The target is a PLAT domain-containing protein from Orbiliaceae.

Target sequence: MAPAYSITITIKNDADFPLTFTGHGGQTGSDFEKYPPQVISGHSSETFKETLDEIKDSEEGNASWNMLDQENFDFIDLKLTWLSGQEPSFKAEITGDDNEKYELTSTVDGSTTVNVTVTLSKK

Starting binder sequence: SSKYFQIAYVRENKKTGEDEAVYQTLRVDDGDAHIIEPIEAPPELYDEIVEEYGKGDIPLYIVEGENVKEKARKLVEEMIEELLNQ

Folding the sequences together gives this model.
Amino acid sequence: MAPAYSITITIKNDADFPLTFTGHGGQTGSDFEKYPPQVISGHSSETFKETLDEIKDSEEGNASWNMLDQENFDFIDLKLTWLSGQEPSFKAEITGDDNEKYELTSTVDGSTTVNVTVTLSKK
Amino acid sequence: SSKYFQIAYVRENKKTGEDEAVYQTLRVDDGDAHIIEPIEAPPELYDEIVEEYGKGDIPLYIVEGENVKEKARKLVEEMIEELLNQ
């Protein structure tokens, strides 16, 4: 039986340094068909996927990574959050020291079968 | 191959003027440094956390003085170079 909701997230790391996984949470009752990657190397992409059999009132799904910018010795954090439902959402943000040197963009397609691409790049 | 090391230092947050502590375990491999399980703790706990780091088997490097950020950067650069020259 097809899930009521799925989200496939591709993270494109166009920065020079690796993103290292720091943690995640799933939406209530969800399952990770493909788990968030432990490392996303510089100039590489990785994909993960969460499914949900029933859309419920639930906590947001989330996943996070951090990166050491070895040139500037800046600690940069990437955090993703998403939610299913009548008003589905996705948010990507970066924080950390001098994070304005980096640009974060995302594209989101779909509402119950969602495809997301997040791109981190250095300005 | 990879190597682990820990760094610790205190810095001033440029936006708030308050001291912040950095407690990082890093894994160095193939020219990259990966952040491994950082400790989120205030500078008031610095001596305690540094003591706990020192009890482990991972080499600990204390960065002090002026320009701690640049000193830490050079330390990591040196660790990467040492691994590449093995």

All structures and binding outcomes here are computed predictions, and none has been measured in an experiment.

## Round 1: I7E

What happens when the binder's Ile7, on strand 1, becomes glutamate?

Prediction: I7E scores far below the starting design, which remains the baseline. Ile7 rests against the target's Phe73, whereas the variant cannot be placed on the target with confidence. A charged carboxylate is probably a poor partner for that nonpolar ring.

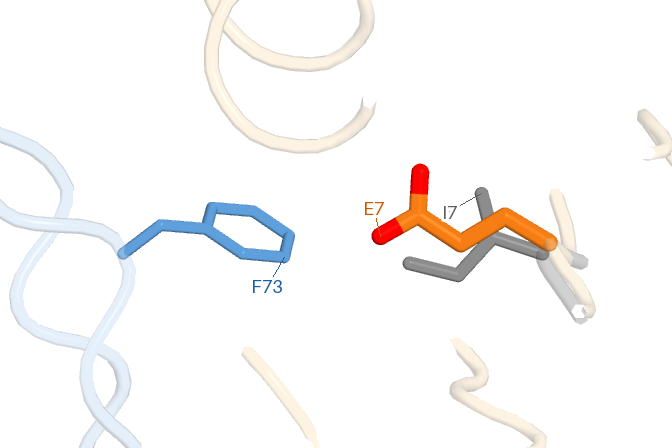
I7E laid onto the earlier design's pose beside target Phe73, with the old side chain gray, the new one orange and the target blue. Dashes in these pictures mark polar contacts in a single prediction; the description keeps to bonds found in a majority of the models.

## Round 2: I7T

How does an uncharged threonine fare at the same position?

Prediction: The effect of I7T is strongly negative, and Ile7 stays. Again no reliable pose emerges. Threonine branches like isoleucine but is smaller and carries a hydroxyl, so the two replacements together suggest that the target's Phe73 needs a substantial hydrophobic partner here.

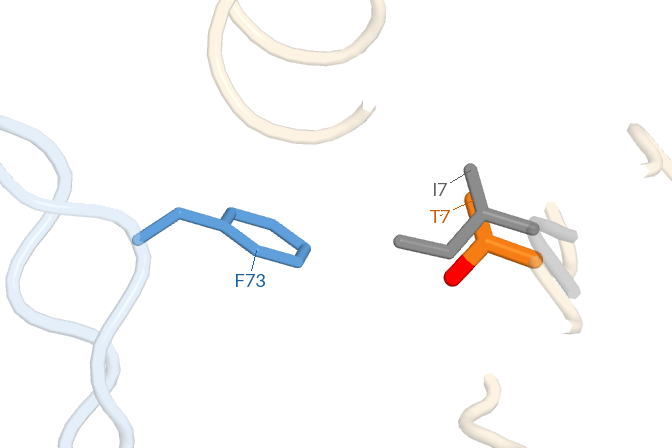
I7T with target Phe73.

## Round 3: A72Y

What does tyrosine do in place of the binder's Ala72, on helix 2?

Prediction: A72Y scores far below the baseline and is dropped. The alanine methyl touches the target's Phe73, but with tyrosine the binder's placement is uncertain. Aromatic rings can pair well, yet this spot probably lacks room for a second ring.

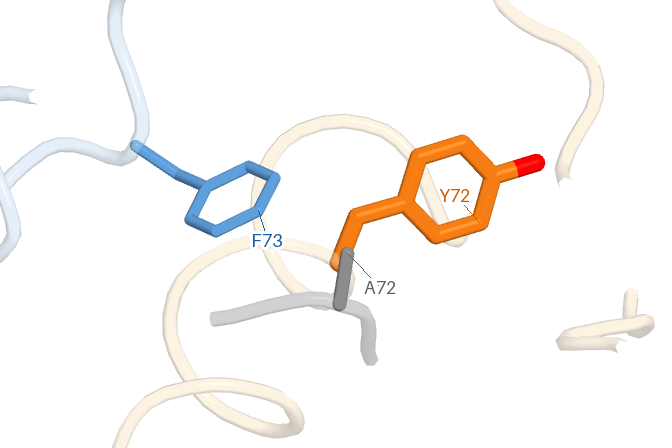
A72Y laid onto the earlier design's pose, next to target Phe73.

## Round 4: D32F

What if the binder's Asp32, on strand 3, becomes phenylalanine?

Prediction: D32F has a positive effect and joins the baseline. Aspartate lies against Pro18 in a target loop, and phenylalanine keeps that contact while also reaching the target's Phe17. A broad nonpolar ring likely suits these hydrophobic neighbors better than a short, charged side chain.

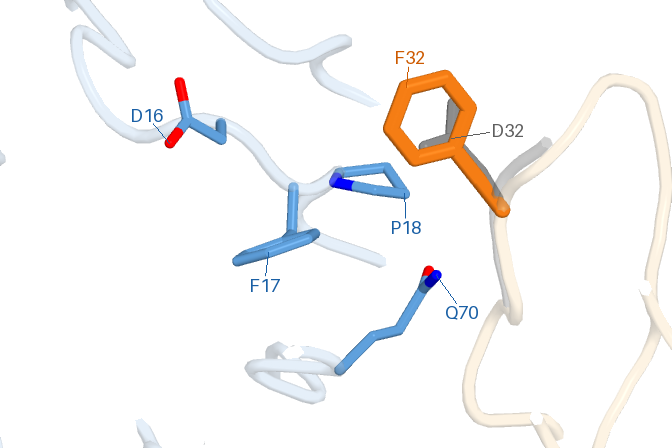
D32F among target Asp16, Phe17, Pro18 and Gln70.

## Round 5: A33L

How does the binder respond to leucine at Ala33, next along strand 3?

Prediction: With A33L the design scores far below the baseline, so alanine is kept. Ala33 makes a backbone hydrogen bond to the target's Gln70, while the variant has no dependable pose. That bond needs no large side chain, and leucine may prevent the close approach it requires.

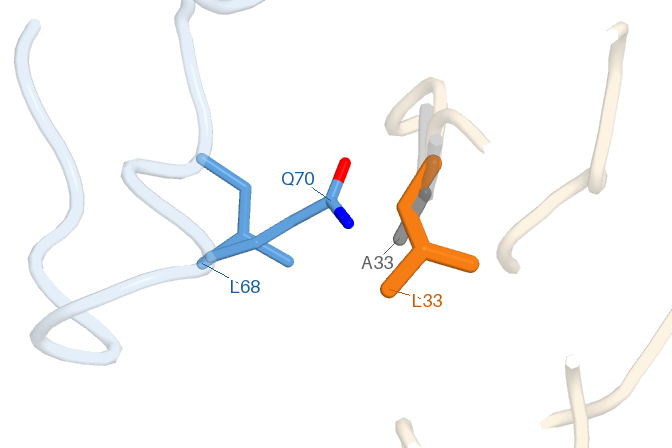
A33L near target Leu68 and Gln70.

## Round 6: Q24L

What comes of exchanging the binder's Gln24, on strand 2, for leucine?

Prediction: Q24L scores about level with the baseline and is not adopted. Glutamine contacts the target's Phe75, and leucine touches both Phe75 and Phe73. Elsewhere, binder Ile35 loses contact with target Met67. The gain and loss may offset each other.

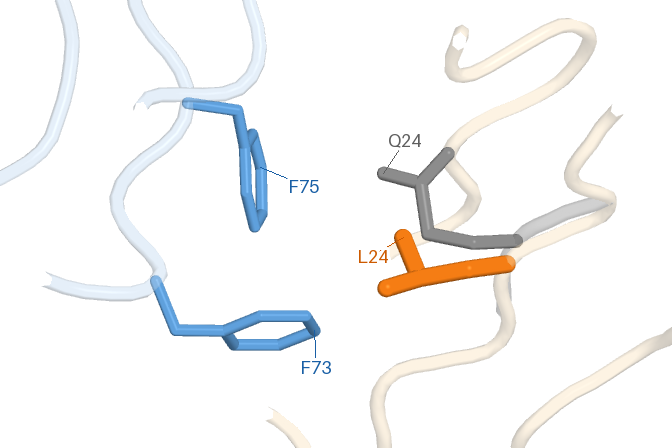
Q24L with target Phe73 and Phe75.

## Round 7: Y9L

What if leucine replaces the binder's Tyr9, on strand 1?

Prediction: Y9L has a large negative effect, and Tyr9 remains. Tyrosine sits against the target's Phe73, while leucine touches both that ring and Phe75. Meanwhile, binder Arg73 shifts from target Phe73 to Glu71. The contacts alone do not explain so large a drop, though the flat tyrosine ring may fit Phe73 better than a branched chain.

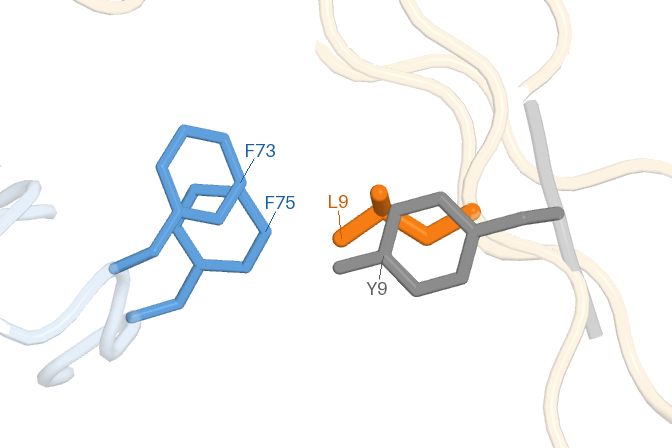
Y9L beside target Phe73 and Phe75.

## Round 8: P38M

How does methionine fare in place of the binder's Pro38, on strand 3?

Prediction: P38M scores above the baseline and is carried forward with D32F. Proline only grazes the target's Asn66, whereas methionine reaches Phe75 on a target strand. Its long, flexible, nonpolar side chain plausibly helps cover that ring.

Other contacts shift too. Binder Arg11 now leans on target Phe75, binder His34 on target Thr20 and binder Arg73 on target Glu71, while binder Ile35 parts from target Met67.

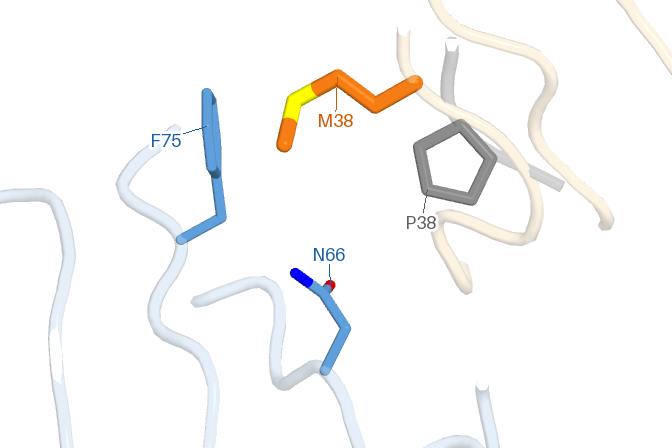
P38M with target Asn66 and Phe75.

## Round 9: A33V

What does valine do at the binder's Ala33?

Prediction: The effect of A33V is negative, so Ala33 stays. Valine preserves the backbone hydrogen bond to the target's Gln70 and adds packing against Gln70 and Leu68. These contacts do not explain the decline, but together with the larger penalty for leucine, the result suggests that space here is tight.

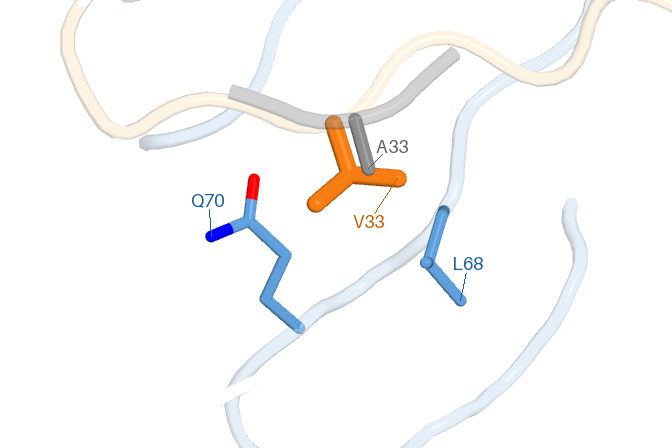
A33V beside target Leu68 and Gln70.

## Round 10: F32T

What happens if the binder's Phe32 becomes threonine?

Prediction: F32T scores below the baseline, which keeps Phe32. Threonine still meets the target's Pro18 but no longer reaches Phe17, and a contact appears between binder Lys14 and target Asp97. Both aspartate and threonine miss Phe17, supporting the idea that phenylalanine helps by spanning this nonpolar patch.

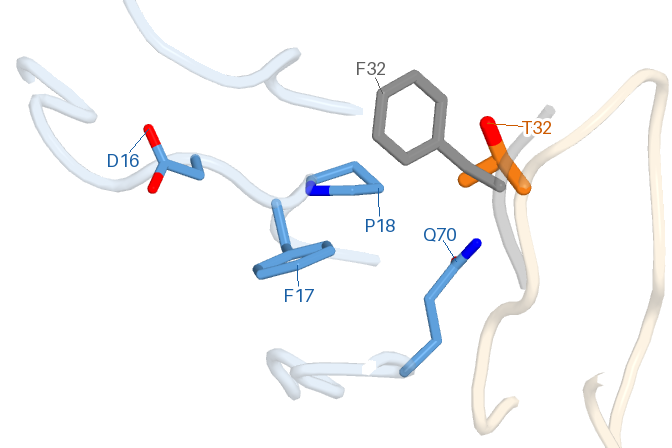
F32T among target Asp16, Phe17, Pro18 and Gln70.

## Round 11: H34Y

How does tyrosine compare with the binder's His34, on strand 3?

Prediction: H34Y has a negative effect and is set aside. Histidine nestles against the target's Pro18, Thr20 and Val39 and forms a hydrogen bond with Thr20. Tyrosine retains only Pro18 and Val39. The smaller histidine ring probably places a nitrogen where it can meet the threonine hydroxyl, a geometry tyrosine does not reproduce.

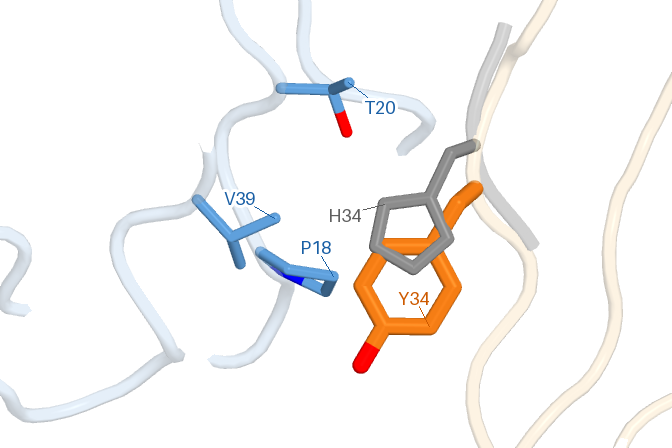
H34Y with target Pro18, Thr20 and Val39.

## Round 12: A33Q

What about a polar glutamine at the binder's Ala33?

Prediction: A33Q scores far below the baseline, and alanine is retained. The baseline has the backbone hydrogen bond to target Gln70, but the variant's pose is too uncertain to interpret. Leucine, valine and glutamine all trail alanine, which points to size more than polarity as the likely problem.

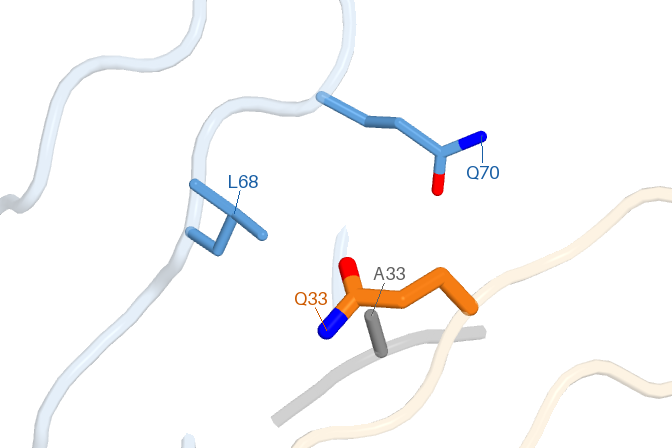
A33Q near target Leu68 and Gln70.

## Round 13: R11K

What follows when the binder's Arg11, on strand 1, becomes lysine?

Prediction: The effect of R11K is negative, leaving Arg11 in place. Arginine forms a salt bridge with the target's Asp97 and lies against Phe75, while lysine merely brushes Asp97. Both are positively charged, so arginine's longer reach and flat guanidinium group probably make the difference.

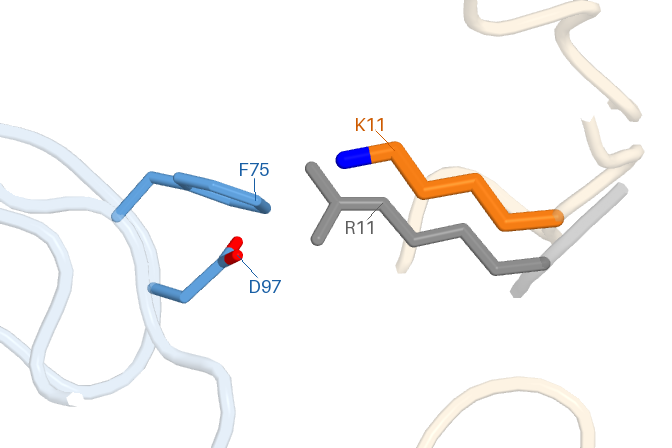
R11K with target Phe75 and Asp97.

## Round 14: V76Y

How does tyrosine fare at the binder's Val76, on helix 2?

Prediction: V76Y scores far below the baseline and is dropped. Valine contacts the target's Phe73, and the variant yields no trustworthy pose. As at binder position 72, one helical turn away, a bulky ring probably crowds the space that Phe73 occupies.

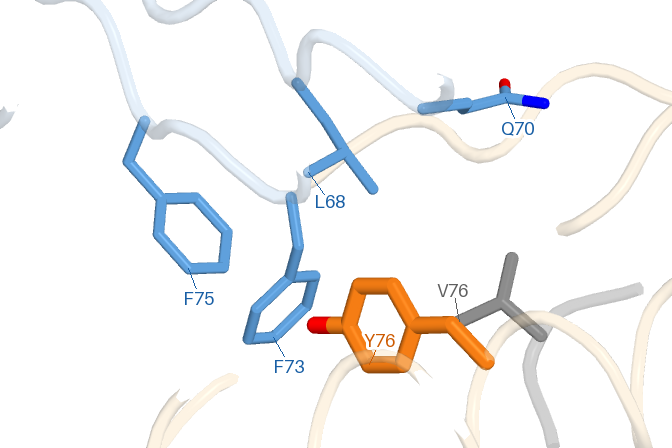
V76Y among target Leu68, Gln70, Phe73 and Phe75.

## Round 15: M38V

What if valine takes the place of the binder's Met38?

Prediction: M38V has a strongly negative effect, so Met38 stays. Methionine rests on the target's Phe75, whereas valine makes no consistent contact with the target. Since proline also falls short of that ring, this position seems to need length as well as hydrophobicity.

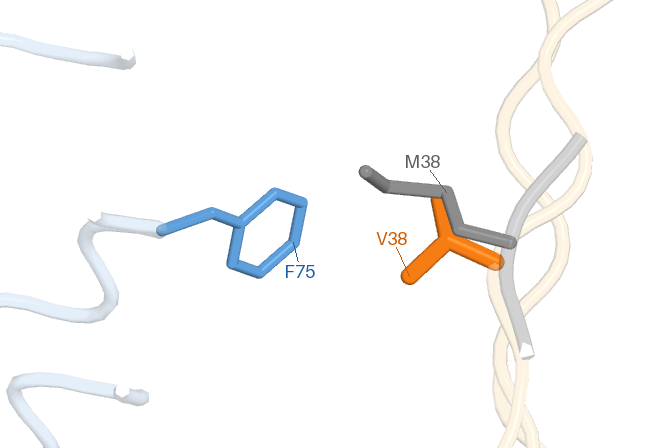
M38V with target Phe75.

## Round 16: I35P

What does proline do in place of the binder's Ile35, on strand 3?

Prediction: I35P is roughly neutral, and the baseline keeps isoleucine. Ile35 touches the target's Leu68 and Phe75, and proline holds both while adding Asn66 and Met67. Binder Arg11, however, loses its contact with target Phe75. Proline often disrupts strands, but here its nonpolar ring appears to be an adequate substitute.

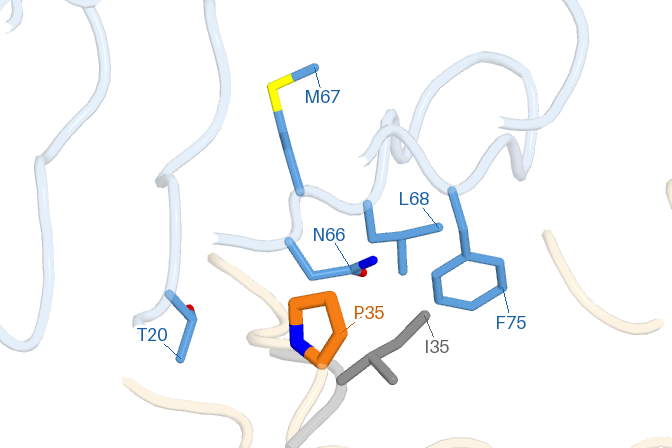
I35P among target Thr20, Asn66, Met67, Leu68 and Phe75.

## Round 17: E40I

What happens when the binder's Glu40, on strand 3, becomes isoleucine?

Prediction: E40I scores above the baseline and is carried forward. Neither residue has a lasting contact with the target, so direct packing does not explain the gain. Elsewhere, binder Lys15 gains a hydrogen bond to target Asn99. The benefit may be indirect, perhaps from isoleucine's preference for strands or from removing a negative charge against an acidic target.

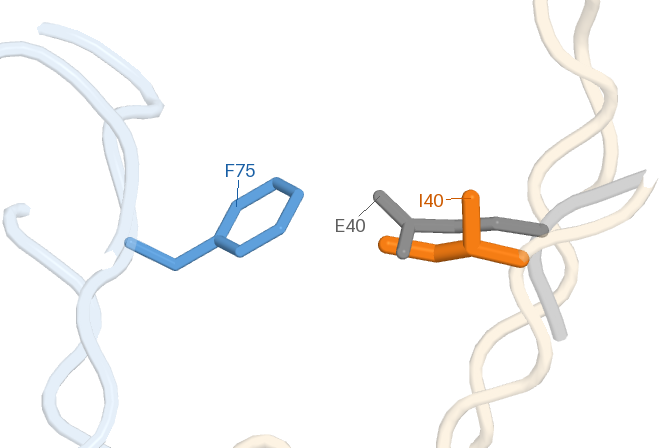
E40I with target Phe75.

## Round 18: Q24N

How does asparagine compare with the binder's Gln24?

Prediction: The effect of Q24N is large and negative, and Gln24 remains. In this baseline glutamine only skims the target's Phe73 and Phe75, while asparagine settles against Phe75. Binder Arg11 loses its contact with that ring, and binder Lys15 loses its hydrogen bonds to the target's Asn99 and Gly96 backbone. Binder Lys69 gains a salt bridge with target Asp98, but the losses may outweigh it. The similarly sized leucine is tolerated on an earlier baseline, so shortening alone is an unlikely cause.

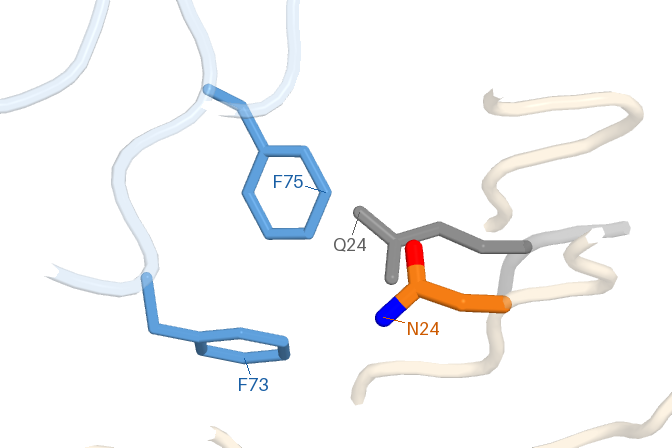
Q24N beside target Phe73 and Phe75.

## The resulting design

The best design overall carries D32F+P38M+E40I. It scores far above the starting design, and its interface is predicted with confidence.

Final binder sequence: SSKYFQIAYVRENKKTGEDEAVYQTLRVDDGFAHIIEMIIAPPELYDEIVEEYGKGDIPLYIVEGENVKEKARKLVEEMIEELLNQ

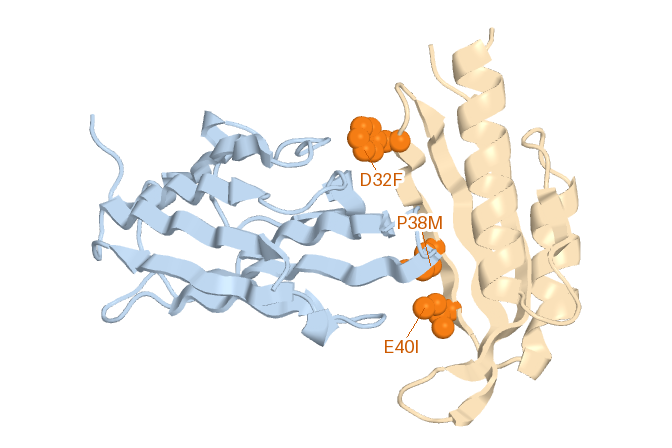
The whole final complex, with the target pale blue, the binder pale orange and the side chains that differ from the start as orange spheres.

## What this target wants from a binder

The predictions favor a close fit around the target's Phe73, provided by the binder's Ile7, Tyr9, Lys69, Ala72, Arg73 and Val76. They prefer a hydrophobic side chain at position 7, an aromatic one at 9 and compact ones at 72 and 76. At the target's Phe75, they favor a long nonpolar residue such as binder Met38, alongside isoleucine or proline at 35.

Along the binder's strand 3, the preferred pattern is a large nonpolar ring at 32 for target Phe17 and Pro18, alanine at 33 with its backbone bond to target Gln70, and histidine at 34 for target Thr20. Isoleucine is preferred to glutamate at 40, despite lacking steady contact. Salt bridges join binder Arg11 to target Asp97 and binder Lys69 to target Asp74, while binder Lys15 hydrogen-bonds to target Gly96 and Asn99.

On the binder, the predictions argue against polar residues at 7, leucine at 9, added bulk at 33, 72 or 76, shorter side chains at 11, 32 or 38, tyrosine at 34 and asparagine at 24. They favor side chains that fit their site over those that simply touch more of the target.